Mutations in a nanobody designed against a DUF4258 domain-containing protein

The target is a bacterial DUF4258 domain-containing protein.

Target sequence: MIQKSIEQYEVVESIMSGEIIEEYPQDKYSPSCLIYGKTRAGRELHVQVSLPPKVVVITTYPPNPDEWIDGRIRRPK

Starting nanobody, numbered sequentially along the chain: QLQLVESGGGLVQAGGSMRLSCAASRNIELDSVGWHRQAPGKQRELVAKILLGFTGYADSVKGRFTISRDNTKNTVYLQMNSLKVEDTAVYYCAAKDGLEGKSYWGQGTQVTVSS

In silico complex, binder last:
């Protein structure tokens, strides 16, 4: 199976449609949060970004359904 | 609970500028905040959105409108330049709290652009 890469325009679309669903104030590199959003094509993405004053994209990936319900609610262990 | 109050609307000549303000009753730094507008007889449309430092714009306003945030005042702004008659609408501020899954709307402010 071909694993789809994530294009920069997809990240932008996800952020524009998105909302913060989790915070990581104790992230070892810098405080960060997780944005859930969808591309125009309907692809669900998580976008992890650092918090102000310097906001940068740390990573992006499709939500793992083993870890997340509907991409938004973290499953209990 | 979040209250949003828009201000800054009014009458302006085409080609002019205007700044709208959306004052929030609490810190909205982590909320997705947007400006929407509704012209008479038309559907409400998203004009601009800010989430943290990320911004996005409708094609019809790109290059003319700028959304910004002042977190010390819990206020989001919409700077509107090079206004056109077609920008005439009621402008609404909306915020979405993704942690609670709730959306909040202001009462709207009228912007009228005359030729």
């Amino acid at each position: 199976m071909i694993q789809k890469s994530i294009e920069q325009y997809e990240v932008v679309e996800s952020i524009m449609s998105g909302e913060i669903i989790e915070e990581y104030p104790q992230d070892k590199y810098s405080p960060s949060c997780l944005i859930y959003g969808k591309t125009r094509a309907g692809r669900e993405l998580h976008v992890q970004v650092s918090l102000p004053p310097k906001v940068v994209v740390i990573t992006t990936y499709p939500p793992n359904p083993d870890e997340w319900i509907d991409g938004r609610i973290r499953r209990p262990k | 609970q979040l209250q949003l109050v828009e201000s800054g609307g009014g009458l302006v000549q085409a080609g002019g500028s205007m700044r709208l303000s959306c004052a929030a009753s609490r810190n909205i730094e982590l909320d997705s905040v947007g400006w929407h507008r509704q012209a008479p007889g038309k559907q409400r449309e998203l004009v601009a959105k800010i989430l943290l430092g990320f911004t996005g714009y409708a094609d019809s306003v790109k290059g003319r409108f700028t959304i910004s945030r002042d977190n010390t005042k819990n206020t989001v702004y919409l700077q509107m330049n090079s206004l056109k008659v077609e920008d005439t609408a009621v402008y609404y501020c909306a915020a979405k709290d993704g942690l609670e899954g709730k959306s909040y709307w202001g009462q709207g402010t009228q912007v009228t652009v005359s030729s």

All structures and effects on binding are computed predictions, presumably reasonable estimates but not measurements.

Trial 1. The mutation L51D, in CDR2 of the binder, is predicted to weaken binding greatly, and the starting design remains the incumbent. The leucine rests against target I20 and I35, whereas the aspartate variant cannot be placed on the target with confidence. A likely reason is that two isoleucines offer a carboxylate nothing to make up for the water it must shed.

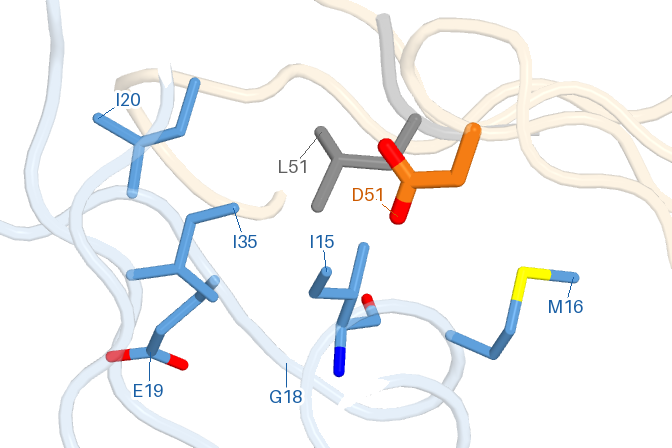
Binder mutation L51D, with the old side chain in gray, the new one in orange and target residues, including I20 and I35, in blue. Throughout, dashed lines are the polar contacts of just the one model drawn; the discussion ignores those that don't recur across predictions.

Trial 2. E29I in CDR1 and L51S in CDR2 together score below the incumbent and are dropped. Binder I29 touches target P52, as the glutamate does, but S51 gives up target I20 and I35 and only grazes I15 and M16. Binder K49 loses its hydrogen bond to the target G18 backbone, and binder L52 and K96 lose their packing against target I20 and E19, respectively, while binder L30 gains target L51. Serine probably leaves a hydrophobic site underfilled, although neither mutation is tested alone.

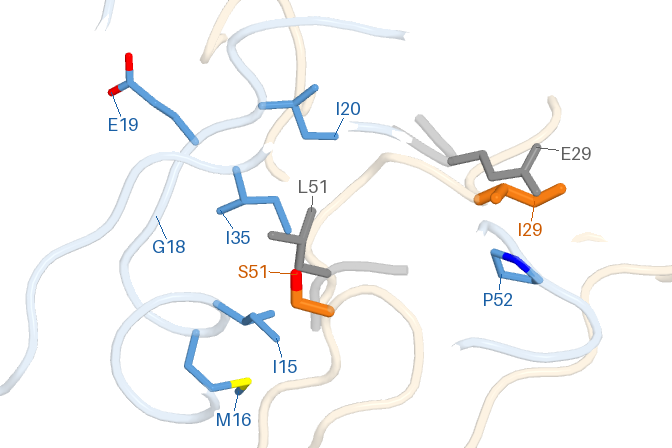
L51S and E29I, with target residues including I15, M16, I20, I35 and P52.

Trial 3. With F54I in CDR2, computed binding goes down, so the phenylalanine stays. Its ring spans a hydrophobic patch of target I15, V49, V55 and V57, of which isoleucine reaches only I15. Being nonpolar seems insufficient here without the breadth of a ring.

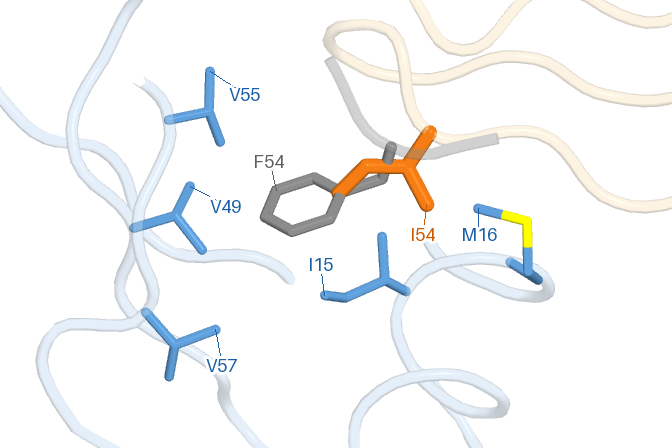
F54I, with target I15, M16, V49, V55 and V57.

Trial 4. L30V in CDR1 lowers predicted affinity and is not kept. Leucine reaches target I20 and E23, while the shorter valine meets target P52 instead. Packing is also lost between binder L51 and target I35, and between binder K96 and target E19. Position 30 appears to need enough length to reach the target strand that carries I20 and E23.

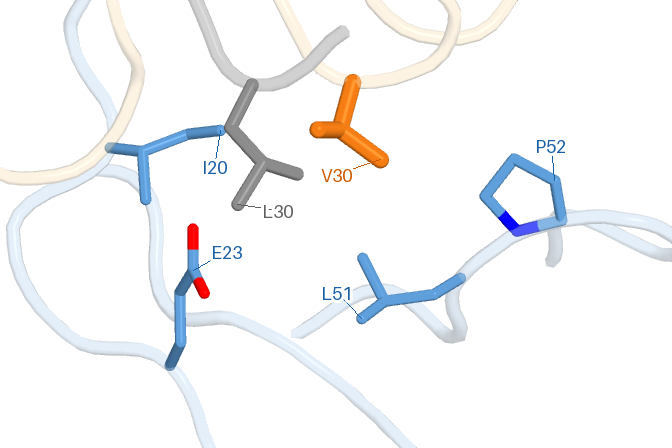
L30V, with target I20, E23, L51 and P52.

Trial 5. G56V in CDR2 gives weaker predicted binding, and the incumbent stands. Glycine only brushes target M16. Valine packs against it, but the hydrogen bond from binder K49 to the target G18 backbone disappears. A side chain here may crowd M16 and disturb the seating of the loop by more than the added contact is worth.

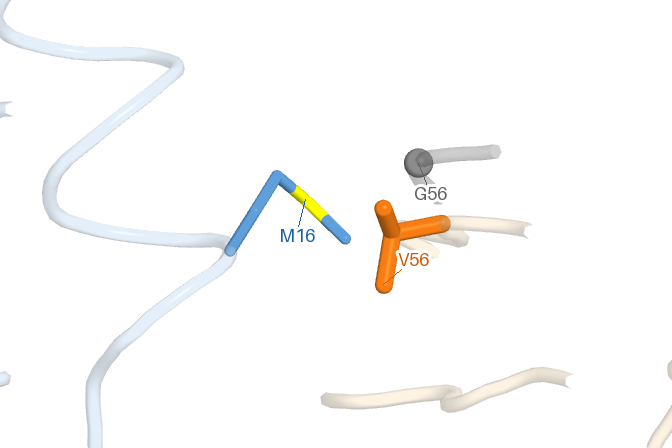
G56V, with target M16.

Trial 6. The pair E29V and G56R scores far below the incumbent and is discarded. Binder V29 keeps the contact with target P52, R56 lies against target M16, and binder L30 picks up target L51. However, binder K49 no longer bonds to target G18, and binder L51 parts from target I35. Crowding at position 56 would agree with trial 5, but E29V may share in the loss.

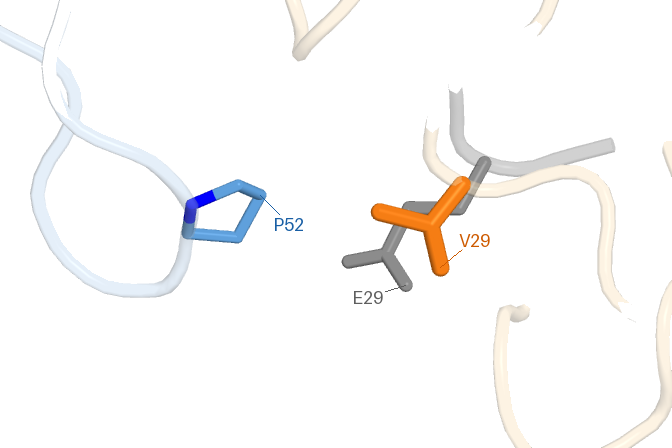
E29V, with target P52.

Trial 7. When G56Y in CDR2 is combined with L99Y in CDR3, computed binding goes down sharply, and neither is retained. In the incumbent, G56 skims target M16, while L99 makes a backbone-to-backbone hydrogen bond with target I20 and leans on I21 and E23. The variant has no reliable modelled arrangement, so contacts cannot show how each bulky ring contributes.

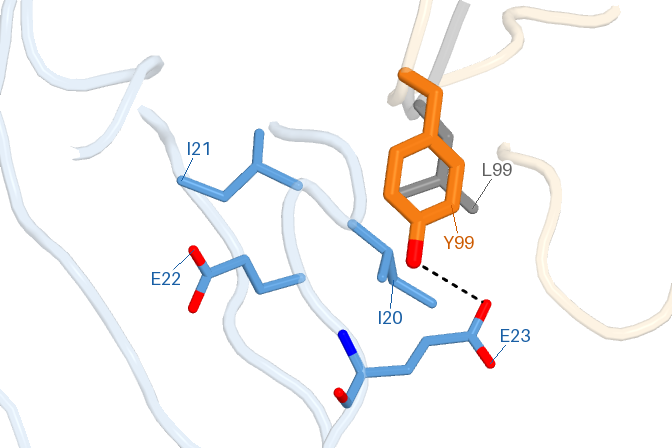
L99Y from the double mutant, with target I20, I21, E22 and E23.

Trial 8. L99Y alone is predicted to weaken binding, and leucine is kept. Tyrosine lies along target I21 and E22 and forms hydrogen bonds with E23, including its backbone, but the main-chain bond to target I20 is gone. The new polar contacts apparently do not replace that pairing with the strand. The drop is smaller than in trial 7, which suggests that G56Y adds harm there.

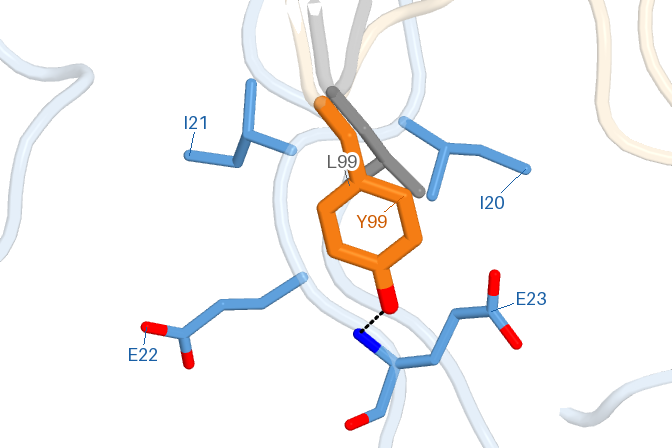
L99Y alone, with target I20, I21, E22 and E23.

Trial 9. With L52H in CDR2 and G98E in CDR3, predicted affinity is much lower, and the incumbent is unchanged. Binder L52 ordinarily sits among target I20, P52 and V55, and G98 lightly touches target E19, I20, I21 and R72. The variant yields no trustworthy complex. Histidine may be too polar for the first site, or glutamate may crowd the second and repel E19, but the effects cannot be separated.

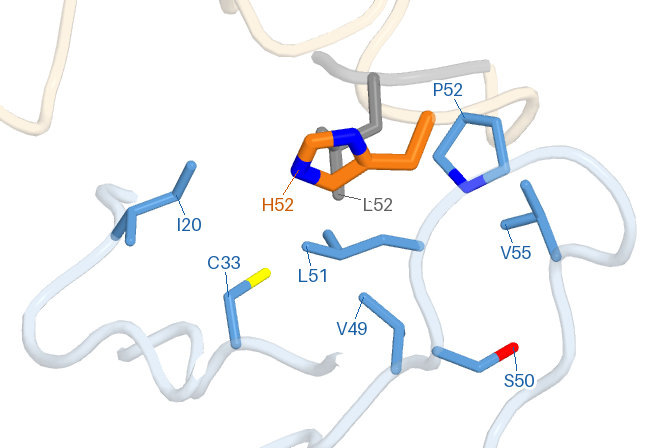
L52H, with target residues including I20, P52 and V55.

Trial 10. Y57F in CDR2 leaves computed binding about the same and is not adopted. Neither ring makes a lasting contact with the target, so the hydroxyl group presumably has little role at the interface.

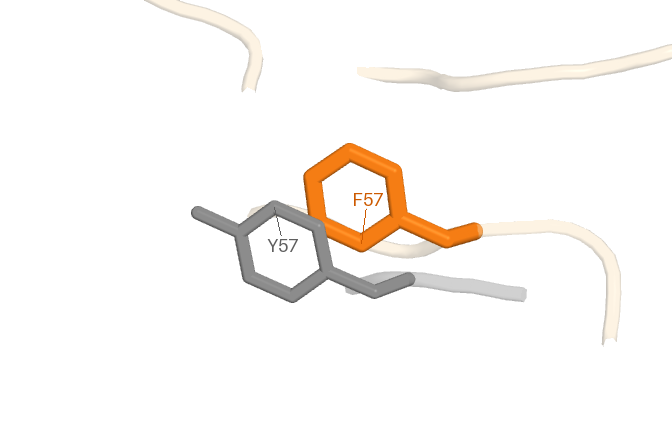
Y57F, with no target residue near enough to be drawn.

Trial 11. F54Y scores about level with the incumbent, which stays in place. Tyrosine holds on to target I15 and V55 but not V49 or V57. Taken with F54I, this suggests that an aromatic ring bridging I15 and V55 supplies most of what the position offers.

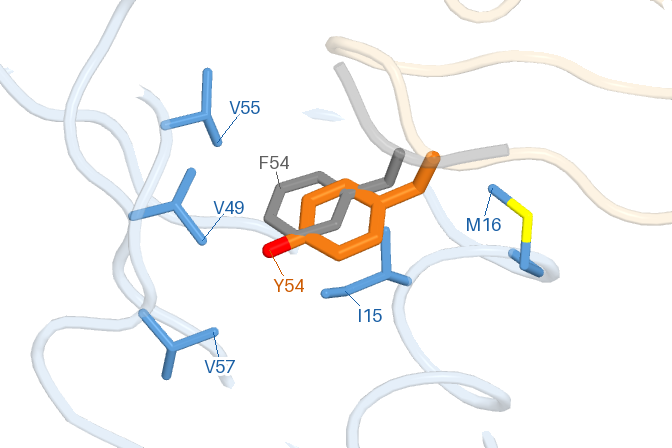
F54Y, with target I15, M16, V49, V55 and V57.

Trial 12. K96R in CDR3 is predicted to strengthen binding, and the variant becomes the incumbent. Like lysine, arginine packs against target E19 and forms a salt bridge with it, while lying near the like charge of target R72. Elsewhere, binder E29 loses touch with target P52. These contacts do not explain the gain, though the broad guanidinium group may engage the carboxylate with better geometry.

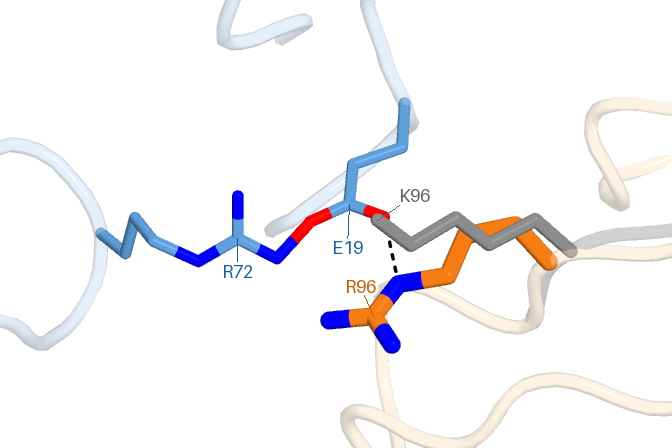
K96R, with target E19 and R72.

Trial 13. Adding L30I and G56R to the K96R incumbent lowers predicted affinity, so both are left out. Binder I30 preserves the contacts with target I20 and E23, and R56 presses on target M16, which glycine scarcely meets. Given trial 5, position 56 is the likelier cause, but a cost from L30I is not excluded.

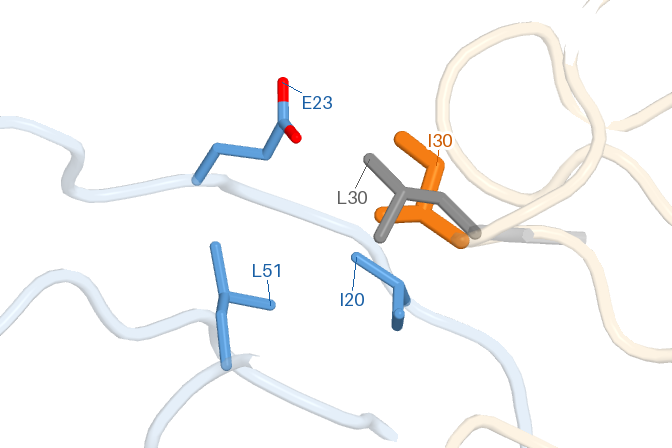
L30I, with target I20, E23 and L51.

Trial 14. L51F and T55S, both in CDR2, make predicted binding much weaker and are rejected. Binder F51 keeps target I20 but trades I35 for I15, while position 55 stays in marginal contact with target M16. Binder L30 also loses target E23, binder L52 loses target I20, and binder K49 loses its bond to target G18. A ring too bulky for its site could account for this spread of losses, although T55S is not ruled out.

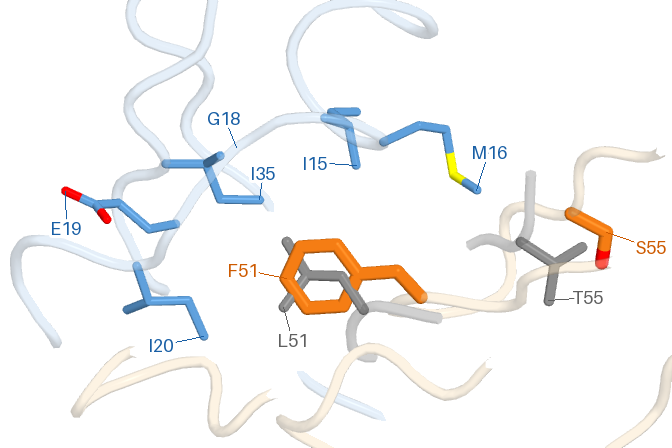
L51F and T55S, with target residues including I15, M16, I20 and I35.

Trial 15. With G101R in CDR3, computed binding goes up, and the mutation joins K96R in the incumbent. Glycine has no persistent partner on the target, whereas arginine reaches target I73. Binder E29 also regains target P52. No new salt bridge appears, so the benefit plausibly comes from a long side chain covering additional nonpolar surface.

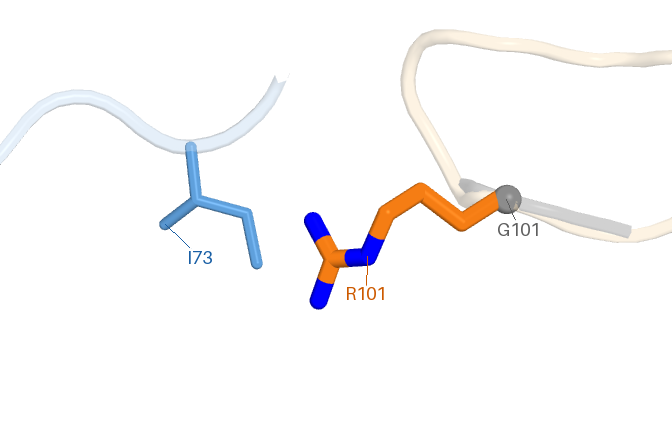
G101R, with target I73.

Trial 16. L30R leaves predicted affinity essentially unchanged and is not carried forward. Arginine retains target I20 and E23, adds target L51 and forms a salt bridge with E23, while binder K49 loses its hydrogen bond to target G18. The gains and the loss may cancel, and a surface salt bridge often yields little once both charges are partly stripped of water.

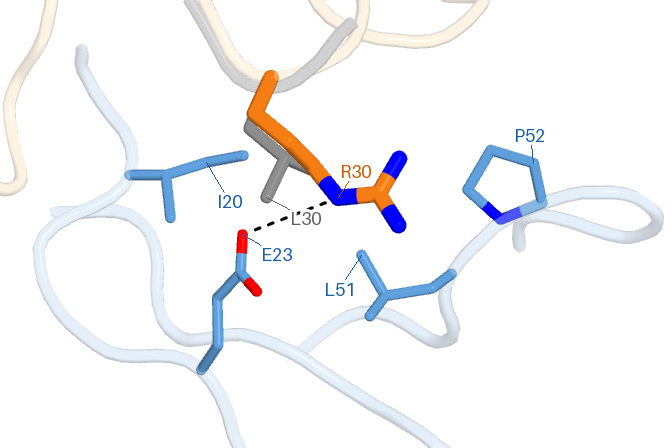
L30R, with target I20, E23, L51 and P52.

Trial 17. The binder mutation L51M scores below the incumbent and is set aside. Methionine keeps target I20 and I35 and also touches I15, G18 and E19, so lost contacts are not the explanation. The compact, branched leucine may fit more snugly, and a flexible methionine generally costs more to hold still.

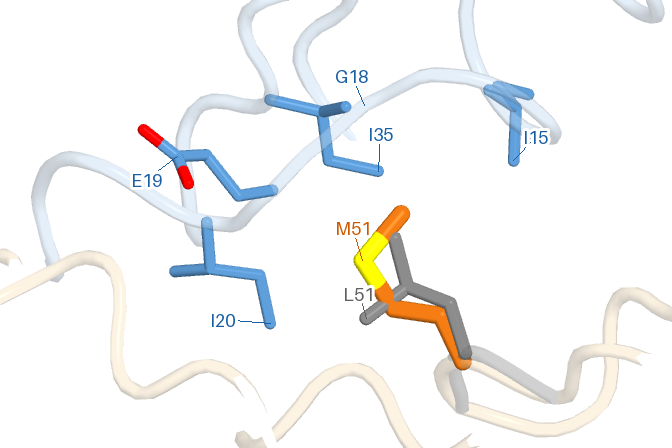
L51M, with target I15, G18, E19, I20 and I35.

Trial 18. E29A in CDR1 and G53V in CDR2 together give higher predicted affinity, and both enter the incumbent. Alanine gives up the glutamate's contact with target P52, while valine settles against target V55 from a position that had no stable contact. Binder L52 also leaves target P52. Extending the hydrophobic cover over V55 is a plausible source of the gain, but neither mutation can be credited alone.

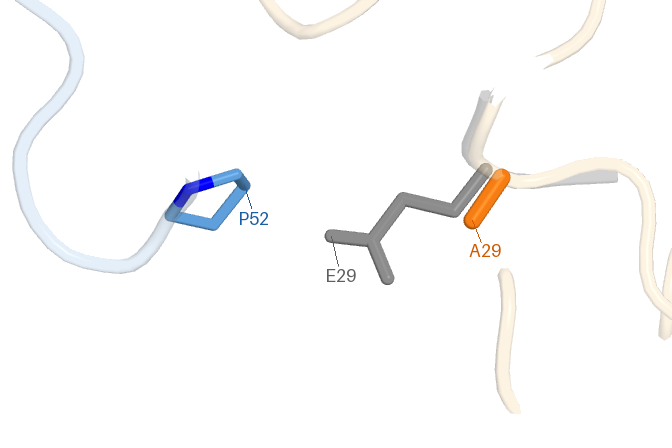
E29A, with target P52.

Trial 19. R96T is predicted to weaken binding, and the incumbent keeps its arginine. Threonine still touches target E19 but cannot form the salt bridge. The mutation also removes a positive charge near target R72, yet that relief seems to be worth less than the pairing with E19.

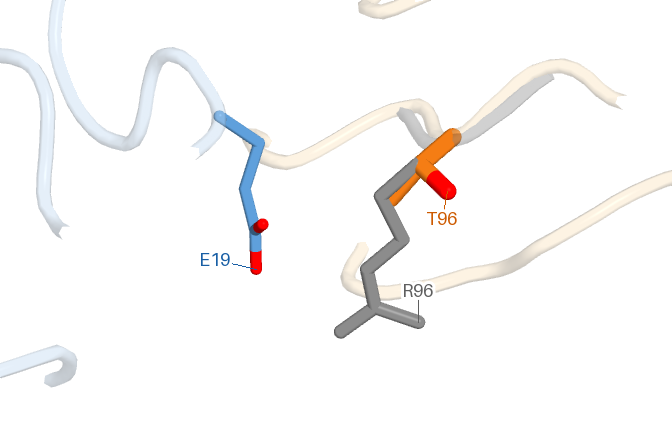
R96T, with target E19.

The best design overall is that of trial 18, which carries E29A, G53V, K96R and G101R. Its predicted binding is far stronger than that of the starting design, and its interface is modelled with confidence.

Final sequence: QLQLVESGGGLVQAGGSMRLSCAASRNIALDSVGWHRQAPGKQRELVAKILLVFTGYADSVKGRFTISRDNTKNTVYLQMNSLKVEDTAVYYCAARDGLERKSYWGQGTQVTVSS

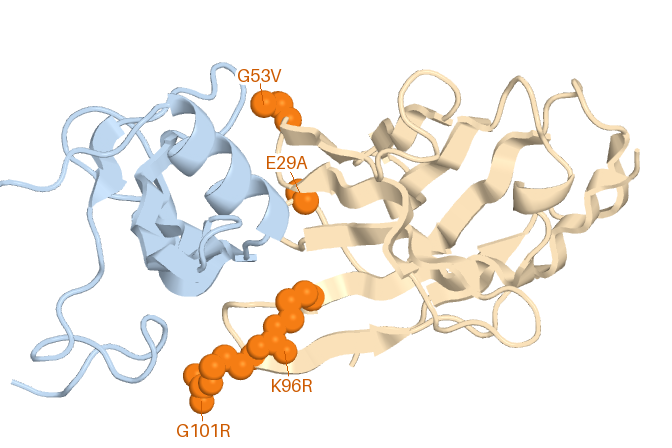
The whole final complex, with the target in pale blue, the binder in pale orange and side chains that differ from the start as orange spheres.

Against this target, the predictions favor a closely fitted hydrophobic CDR2. Binder position 51 prefers leucine against target I20 and I35, and every variant with a charged, smaller, aromatic or more flexible residue there scores lower. Binder L52 also covers target I20, and V53, introduced together with A29, covers target V55. Position 54 suits an aromatic ring, either phenylalanine or tyrosine, across target I15 and V55. Beside this patch, binder K49, which is never varied, hydrogen bonds to the backbone of target M16, S17 and G18 in the final model.

Along the target strand from E19 to E23, the predictions favor a positive charge at binder position 96, with arginine ahead of lysine, to pair with E19. They also favor leucine at 99, with its backbone bond to target I20, and a side chain at 30 that reaches target I20 and E23, as leucine and arginine do. Arginine at binder position 101 extends the interface to target I73.

The changes they disfavor are replacing binder L51, shrinking the side chains at 30 or 54, removing the charge at 96, placing tyrosine at 99, combining H52 with E98, and putting a bulky residue in place of G56 beside target M16. Added contacts alone are a poor guide, since both G56V and L51M gain them while computed binding goes down.